# A small helical binder on a glutathione transferase

## The starting design and how it sat

Our target was the probable glutathione S-transferase GSTU1 from Zingiberales, possibly a single domain of it. Enzymes of this family join glutathione to other small molecules, often as a step in detoxification.

Target sequence: MAEGENKGLVLLDFWVSPFGQRCRIALAEKGVEYEYREENLRDKSPLLLKSNPVHKKIPVLIDHGMPVCESLNIVQYIDEKWPDRAPLLPADPYARAQARFWADLVEKKMYESGTKLWKLKGEAQEEAKKEFIEILKLLEGELGDKKYFGGETFGLVDIALVPFTAWFYSYEACANLSTEKETPKLVPWAKRCRERESVSKSLPDPLKVYEFVCFLKKVYGIE

The binder was a minibinder of 89 residues, made of helices with a short loop at its end.

Starting binder sequence: SNDEEFNAMTLDELFNRMMNAANDVAKMLMPWKKGDKKEQKKIKKEHKDFRKALKKAYKANKGKSKKEQLKAMRKMQRKMVDIFLPDPQ

Computed backbone of the complex, before any changes:
Amino acid sequence: MAEGENKGLVLLDFWVSPFGQRCRIALAEKGVEYEYREENLRDKSPLLLKSNPVHKKIPVLIDHGMPVCESLNIVQYIDEKWPDRAPLLPADPYARAQARFWADLVEKKMYESGTKLWKLKGEAQEEAKKEFIEILKLLEGELGDKKYFGGETFGLVDIALVPFTAWFYSYEACANLSTEKETPKLVPWAKRCRERESVSKSLPDPLKVYEFVCFLKKVYGIE
Amino acid sequence: SNDEEFNAMTLDELFNRMMNAANDVAKMLMPWKKGDKKEQKKIKKEHKDFRKALKKAYKANKGKSKKEQLKAMRKMQRKMVDIFLPDPQ
């Protein structure tokens, strides 16, 4: 790459995306400077299409012109590139495997199950509500009495999950459920995470997320 | 299911619901794109074009069967999704 304006890091992102928020949190935990670029998902940039031609999705971290795609892959790339700053994975191989297992569960289940809560109605929505609560209860069980999913340290599983807490108000409002009632240990965990500057600066206002969900419901003809 | 509510609506009800939704969606998009005159102009054009297409589909289907009316309105619903916002993931 010729000498240019982007010698360091560029993050292609979308403000409300929990996946992009994971990357912002990880970079902030490492104290790494980067250029944030907000994508218009209605008119994706040529840079995004070039950098992630397979999926054409944000987030994408462009490291000195070399793109890294998929949010949890990006978080782990960040952890490996700056290993001496706020490690996001434990050293013990079993503990690392467990962290990756639970982060993978979040990746496979959380967005899909949460989406059903605002997108579906009636009996299908009630079924989605039960599924969502079951997933949260599995995560609450893994959290147990720990400060963070990584124990005393904030790590990969916390980063994978905490962006979705900004969507909880929307899920609760749309599907008539209470995460506090169903998974009470996740409430103080989410609060502890939000006390971290990396999280508080990266997560959107839940009411702005709700405004966005209301927009989505109108576009999809749900309301 | 989700389809039962849609299938129960008359052509007039579906038309009015989609027209109102398109107006609301365009209104909600404008503040999010403040300072981007090109995007705002695009949104205004897309909104106008969708309203015209919806009116045309409505008029063309007033005398048709319920099944044909639903098919036409589902096509318009898919167009609204395609035009205004894909899934944010």

Every structure here is a computer model, and each swap's effect on binding was estimated from how a model judged the interface, not measured in a laboratory.

The starting design lay against two regions of the target. One was a helical stretch from E211 to Y220, with greasy residues such as F212, F215 and V219 and a positive charge at K218. The other was a loop from N40 to D43, where R42 stood out.

Helix 2 of the binder supplied much of the greasy contact. V25, M28, L29 and W32 all lay against the target's F215, while D24 formed a salt bridge with the target's K218. On helix 3, the binder's E39 and E46 both paired with the target's R42. Helix 4 brought M80, V81 and F84 to the target's V219, and the final loop ran on past the target's L41, R42 and K57.

We made one swap at a time and compared each result with the current lead, which at first was this starting design.

## Along helix 2

Trial 1 was P31R, on helix 2. Predicted affinity increased by a large margin, and R31 was carried forward. The old proline had no lasting contact with the target, while the new arginine formed a salt bridge with the target's E211. Opposite charges attract, which may have helped, but the swap also removed a proline from a helix, where it usually fits poorly. This trial could not separate the two effects.

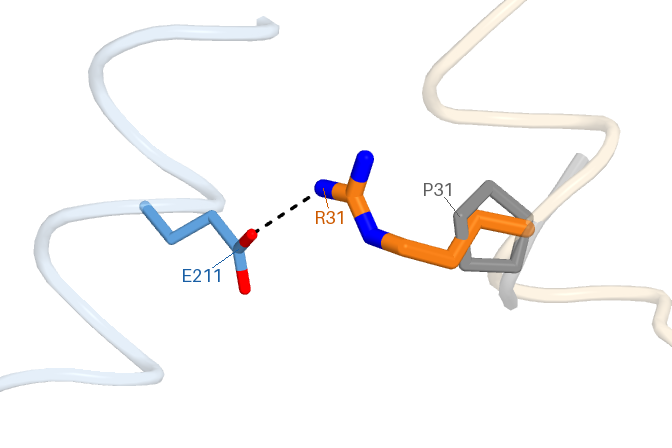
Close-up of P31R, with the old side chain in gray, the new one in orange and the target's E211 in blue. Only one of the repeated predictions is pictured each time, with dashes for its possible hydrogen bonds; only those that persist from model to model count as bonds in the text.

Trial 2 was R17K, also on helix 2. Predicted affinity was essentially unchanged, so the current lead kept R17. That arginine sat near the target's K121, a like charge, and its side chain hydrogen-bonded to the backbone of the target's G221 and I222. Lysine kept only the G221 bond. Elsewhere the binder's K42 gained a salt bridge with the target's D43 and P88 met the target's Y111, while N2 and A21 each lost a contact. The even result probably reflects two side chains that carry the same positive charge.

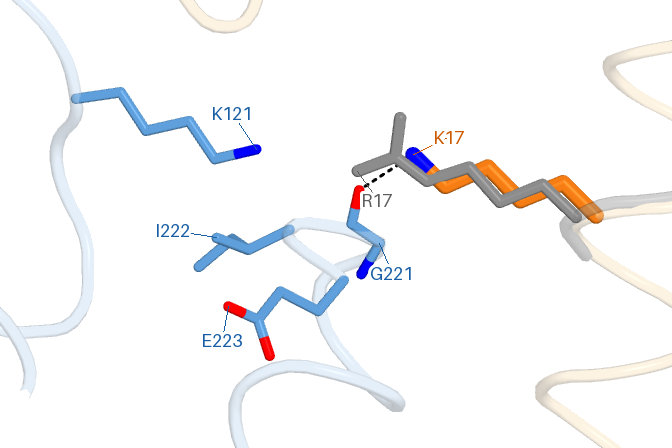
Close-up of R17K, with the target's K121, G221, I222 and E223.

## The tail and helix 4

Trial 3 was Q89Y, at the last residue of the binder. Predicted affinity increased, and Y89 joined R31 in the current lead. The glutamine had rested against the target's F19 and Y111. Tyrosine kept F19 and met the target's K57 in place of Y111. A plausible reason is that an aromatic ring offers more greasy surface to a neighbor like F19 than a polar glutamine does.

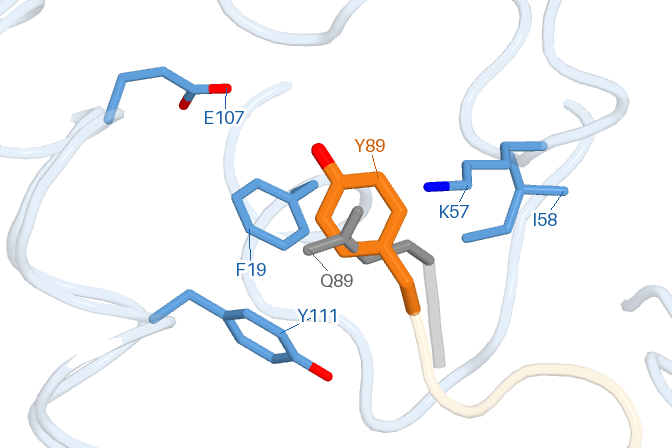
Close-up of Q89Y, with the target's F19, K57, I58, E107 and Y111.

Trial 4 was Q77P, on helix 4. Predicted affinity decreased sharply, and Q77 stayed. In the current lead, the glutamine's side chain hydrogen-bonded to the backbone of the target's V219. With proline, the model could not place the binder reliably, so there were no new contacts worth reading. Proline cannot make that side-chain bond and tends to disrupt helices, and either could lie behind the drop.

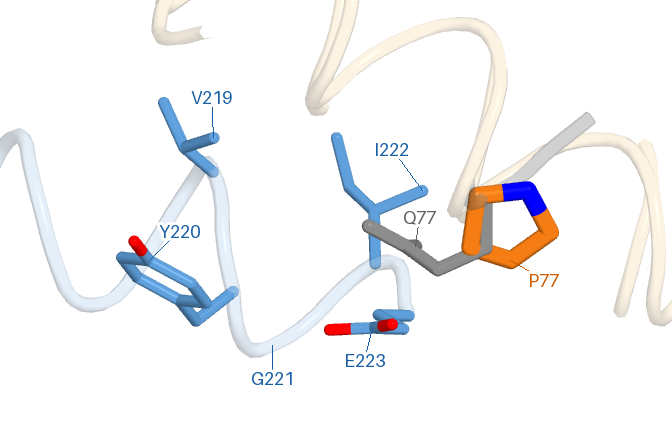
Close-up of Q77P, with the target's V219, Y220, G221, I222 and E223.

## Around the target's R42

Trial 5 was E39K, on helix 3, which reversed a charge. Predicted affinity decreased, and the current lead kept E39. The glutamate had hydrogen-bonded to the target's N40 and formed a salt bridge with the target's R42, despite sitting near the like charge of D43. The lysine made only a glancing contact with N40. The likely cause is the lost attraction to R42, since lysine is positive as well.

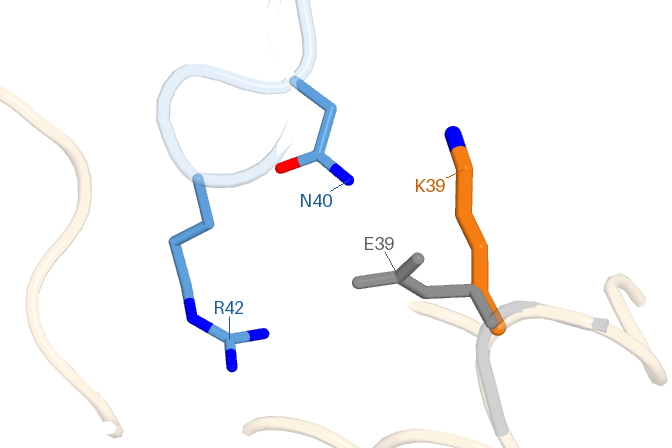
Close-up of E39K, with the target's N40 and R42.

Trial 6 was F84L, near the end of helix 4. The predicted loss of affinity was large, and F84 stayed. The phenylalanine had lain against the target's V219. The leucine no longer did, though its backbone now hydrogen-bonded to the target's R42. Three other binder residues also lost contacts: V25 with the target's K218, W32 with E211 and Y89 with K57. Leucine is smaller and has no ring, so it probably covered V219 less well.

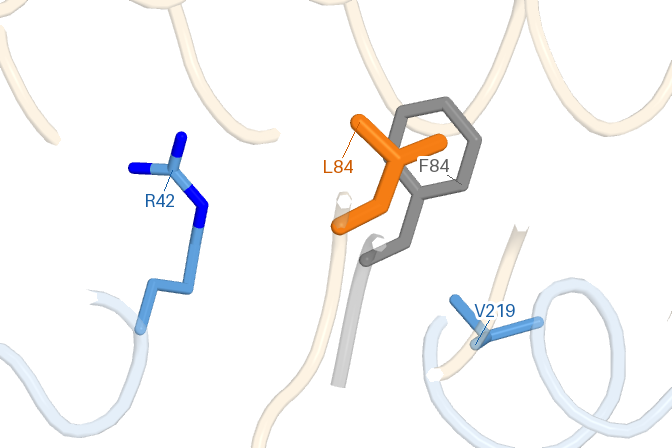
Close-up of F84L, with the target's R42 and V219.

Trial 7 was I43V, on helix 3. Predicted affinity held level, and I43 remained in the current lead. Both the isoleucine and the valine only grazed the target's R42. The neighboring K42 of the binder gained a side-chain hydrogen bond to the backbone of that same R42, with no visible benefit. The two side chains are both greasy and differ little in size, so a small effect is unsurprising.

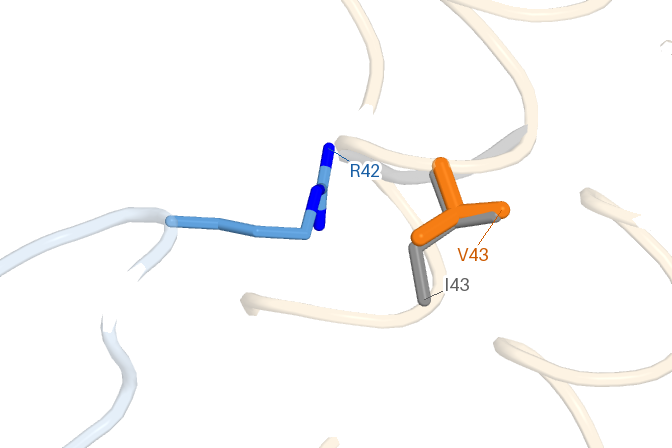
Close-up of I43V, with the target's R42.

## Facing F212, F215 and V219

Trial 8 was W32F, on helix 2. Predicted affinity decreased, and W32 was kept. The tryptophan had touched the target's E211, F212 and F215. Phenylalanine held on to F212 and F215 but lost E211. Elsewhere the binder's R17 and M28 each gained a contact, and A21 lost its place against the target's K218. The simplest reading is size: phenylalanine is also aromatic, but it covers less surface.

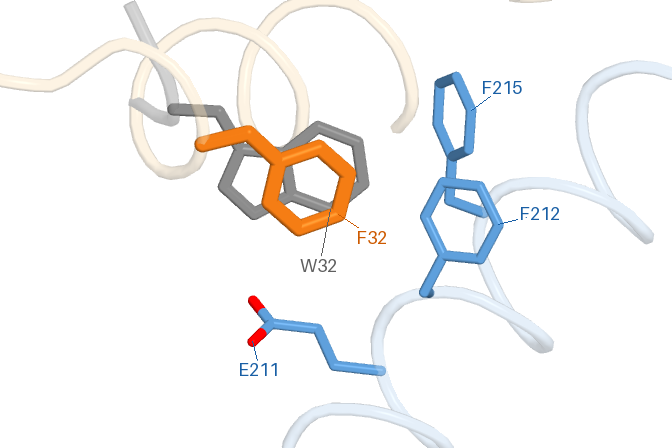
Close-up of W32F, with the target's E211, F212 and F215.

Trial 9 was M80F, on helix 4. Predicted affinity decreased by a large margin, and M80 stayed in place. The methionine had only brushed the target's K218 and V219, whereas the phenylalanine settled more firmly against V219. On contacts alone this looked like a gain, so they do not explain the result. The bulkier ring may have been hard to fit, but that is a guess.

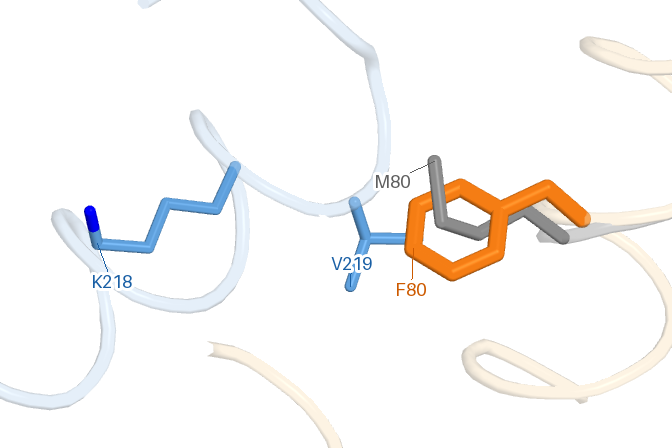
Close-up of M80F, with the target's K218 and V219.

Trial 10 was M80T, at the same position. Predicted affinity decreased, though less severely than with phenylalanine, and the current lead still carried M80. The threonine, like the phenylalanine, made a firmer contact with the target's V219 than methionine had. This time, however, the binder's F84 lost its contact with V219 and Y89 lost K57. Those losses may account for the drop, although the contacts do not show why a change at position 80 should cause them.

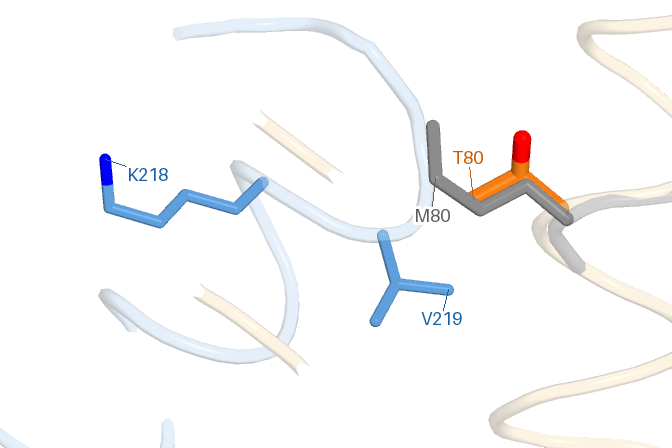
Close-up of M80T, with the target's K218 and V219.

Trial 11 was F84Q, returning to the phenylalanine on helix 4. Predicted affinity decreased sharply again, and F84 was retained. The glutamine still lay against the target's V219, and the binder's R17 gained a hydrogen bond to the backbone of the target's I222. The contact list therefore shows no loss. What glutamine shares with the leucine tried earlier is the lack of an aromatic ring, and that absence is the likeliest common cause.

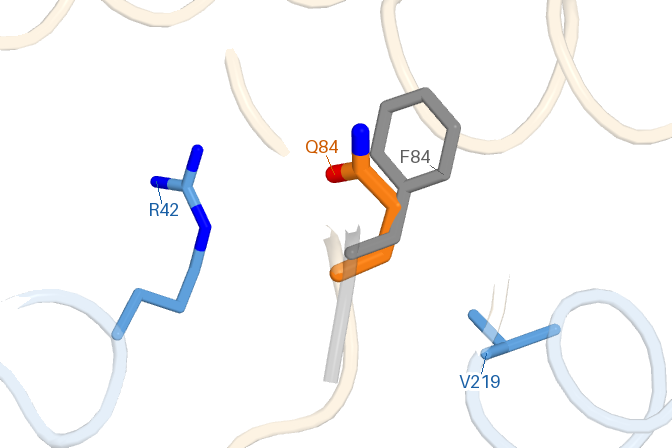
Close-up of F84Q, with the target's R42 and V219.

## The closing loop and the helices beside it

Trial 12 was P86I, in the loop after helix 4. Predicted affinity increased, and I86 was carried forward alongside R31 and Y89. The proline had touched the target's L41 and R42. The isoleucine kept both and added F14, F212 and F215. The binder's P88 also gained the target's Y111, while D87 lost a salt bridge with the target's K44. A greasy side chain among greasy neighbors is a sensible explanation for the gain.

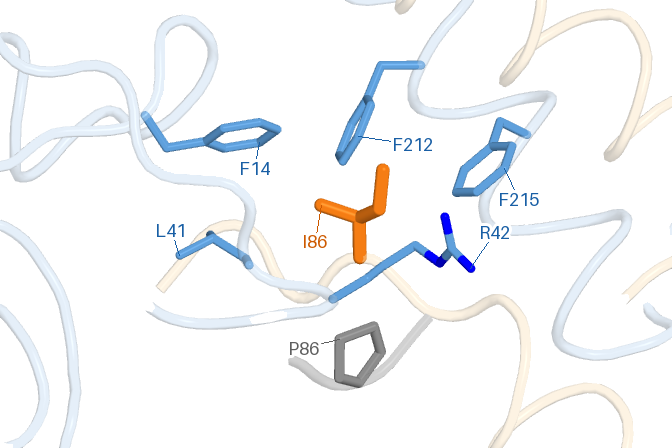
Close-up of P86I, the old binder laid onto the new pose, with the target's F14, L41, R42, F212 and F215.

Trial 13 was V81I, on helix 4. Predicted affinity stayed about the same, and the current lead kept V81. Both side chains lay against the target's V219 and Y220. Isoleucine is only slightly larger than valine and just as greasy, and it reached no new partner.

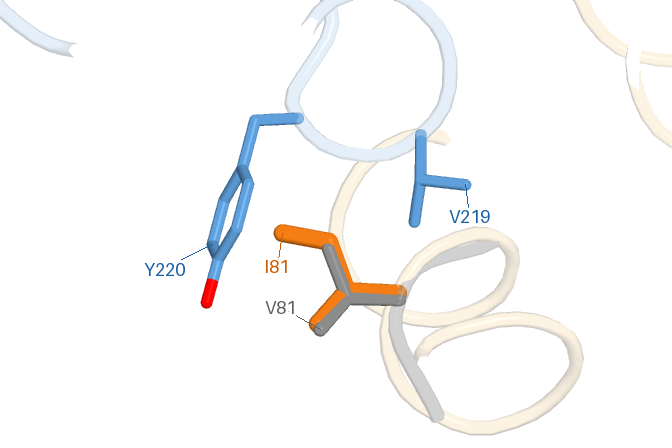
Close-up of V81I, with the target's V219 and Y220.

Trial 14 was I86F, in the closing loop. Predicted affinity decreased, and I86 stayed. Phenylalanine met the same five target residues as isoleucine: F14, L41, R42, F212 and F215. The one recorded loss was a hydrogen bond from the backbone of the binder's I83 to the target's R42. The larger ring may have suited this spot less well, but the matching contacts cannot confirm it.

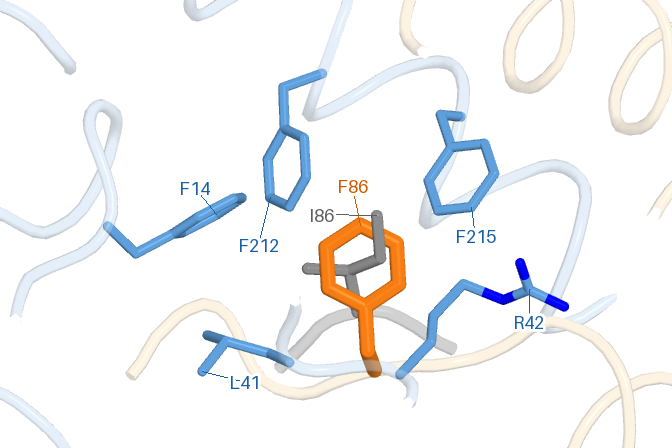
Close-up of I86F, with the target's F14, L41, R42, F212 and F215.

Trial 15 was R31H, back on helix 2. Predicted affinity barely moved, and R31 stayed in the current lead. The arginine's salt bridge with the target's E211 disappeared, the histidine found no stable partner, and the binder's W32 lost its contact with E211 too. Since histidine did about as well without the charge pair, much of the gain in trial 1 may have come from removing the proline.

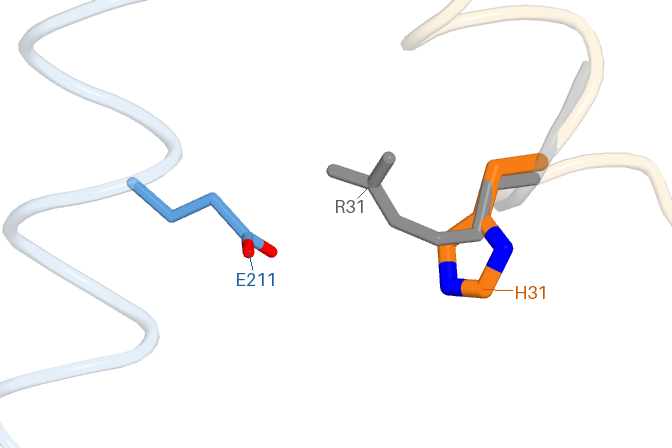
Close-up of R31H, with the target's E211.

Trial 16 was E46Y, on helix 3. Predicted affinity decreased, and E46 was kept. The glutamate had formed a salt bridge with the target's R42. The tyrosine, which is normally uncharged, made only a light touch there, and the binder's L29 lost its own contact with R42. Loss of the charge attraction is the likely reason.

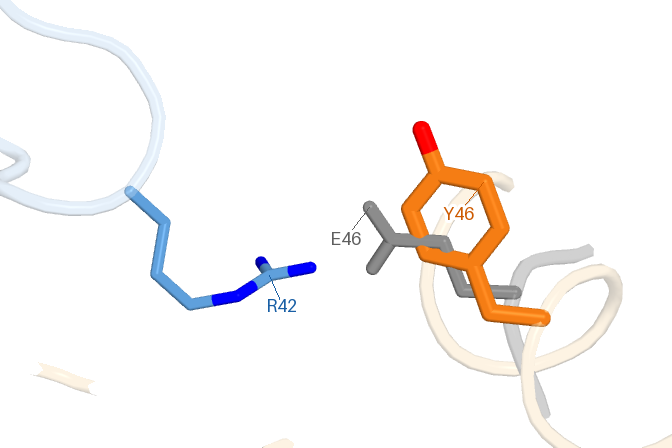
Close-up of E46Y, with the target's R42.

Trial 17 was I86Y, in the closing loop once more. Predicted affinity decreased, and I86 held its place. Tyrosine kept the target's F14, R42, F212 and F215 but lost L41. Like phenylalanine, it puts a larger aromatic ring where isoleucine had been, and it adds a polar group, so size may again be part of the cause.

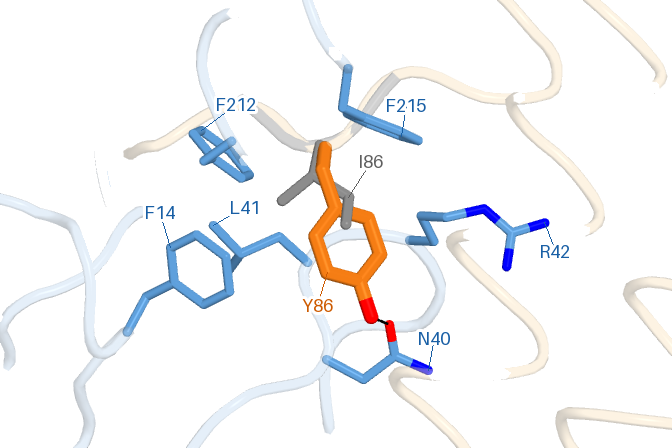
Close-up of I86Y, with the target's F14, N40, L41, R42, F212 and F215.

The overall best design was therefore the one reached in trial 12, which differed from the start by P31R, Q89Y and P86I. Its predicted affinity was far higher than that of the starting design, and its modelled interface was confident.

Final binder sequence: SNDEEFNAMTLDELFNRMMNAANDVAKMLMRWKKGDKKEQKKIKKEHKDFRKALKKAYKANKGKSKKEQLKAMRKMQRKMVDIFLIDPY

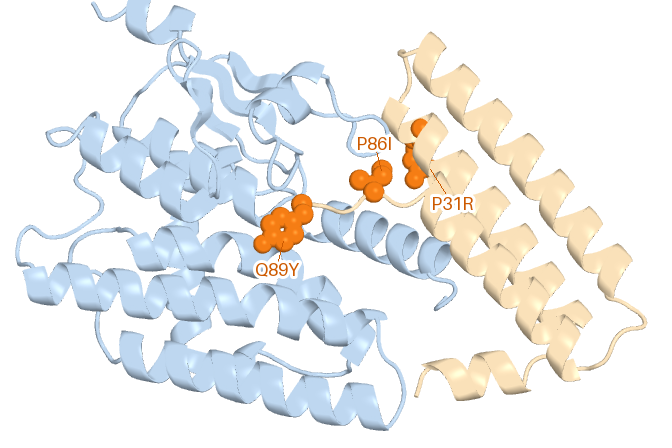
The whole final complex, with the target in pale blue, the binder in pale orange and the side chains that differ from the start as orange spheres.

## What this target wants from a binder

The predictions favor an interface with a greasy center and acidic residues facing the target's positive charges. In the center, they favor tryptophan at position 32, against the target's E211, F212 and F215, and phenylalanine at 84, against V219. Both smaller and polar replacements at 84 were costly. At 86 they favor isoleucine, which did better than proline, phenylalanine or tyrosine among the target's F14, L41, R42, F212 and F215. At the tail, tyrosine was preferred to glutamine at 89, beside the target's F19 and K57.

Around the target's R42, they favor glutamate at 39 and 46. Each was tested with only one replacement, but both results fit the loss of an attractive charge. The binder's D24 and E5 make similar pairs with the target's K218 and K121, though neither was varied.

Some positions seem tolerant. Arginine and lysine were equivalent at 17, as were isoleucine and valine at both 43 and 81. At 31, arginine and histidine performed alike and arginine far outdid proline, so avoiding proline there seems to matter more than the salt bridge with the target's E211.

The predictions advise against proline at 77 on helix 4, and against replacing methionine at 80 with phenylalanine or threonine. Position 80 also carries a warning: both replacements gained a firmer contact with the target's V219, yet predicted affinity fell. An added contact is a clue, not a guarantee, and whether any of these designs truly binds remains to be tested.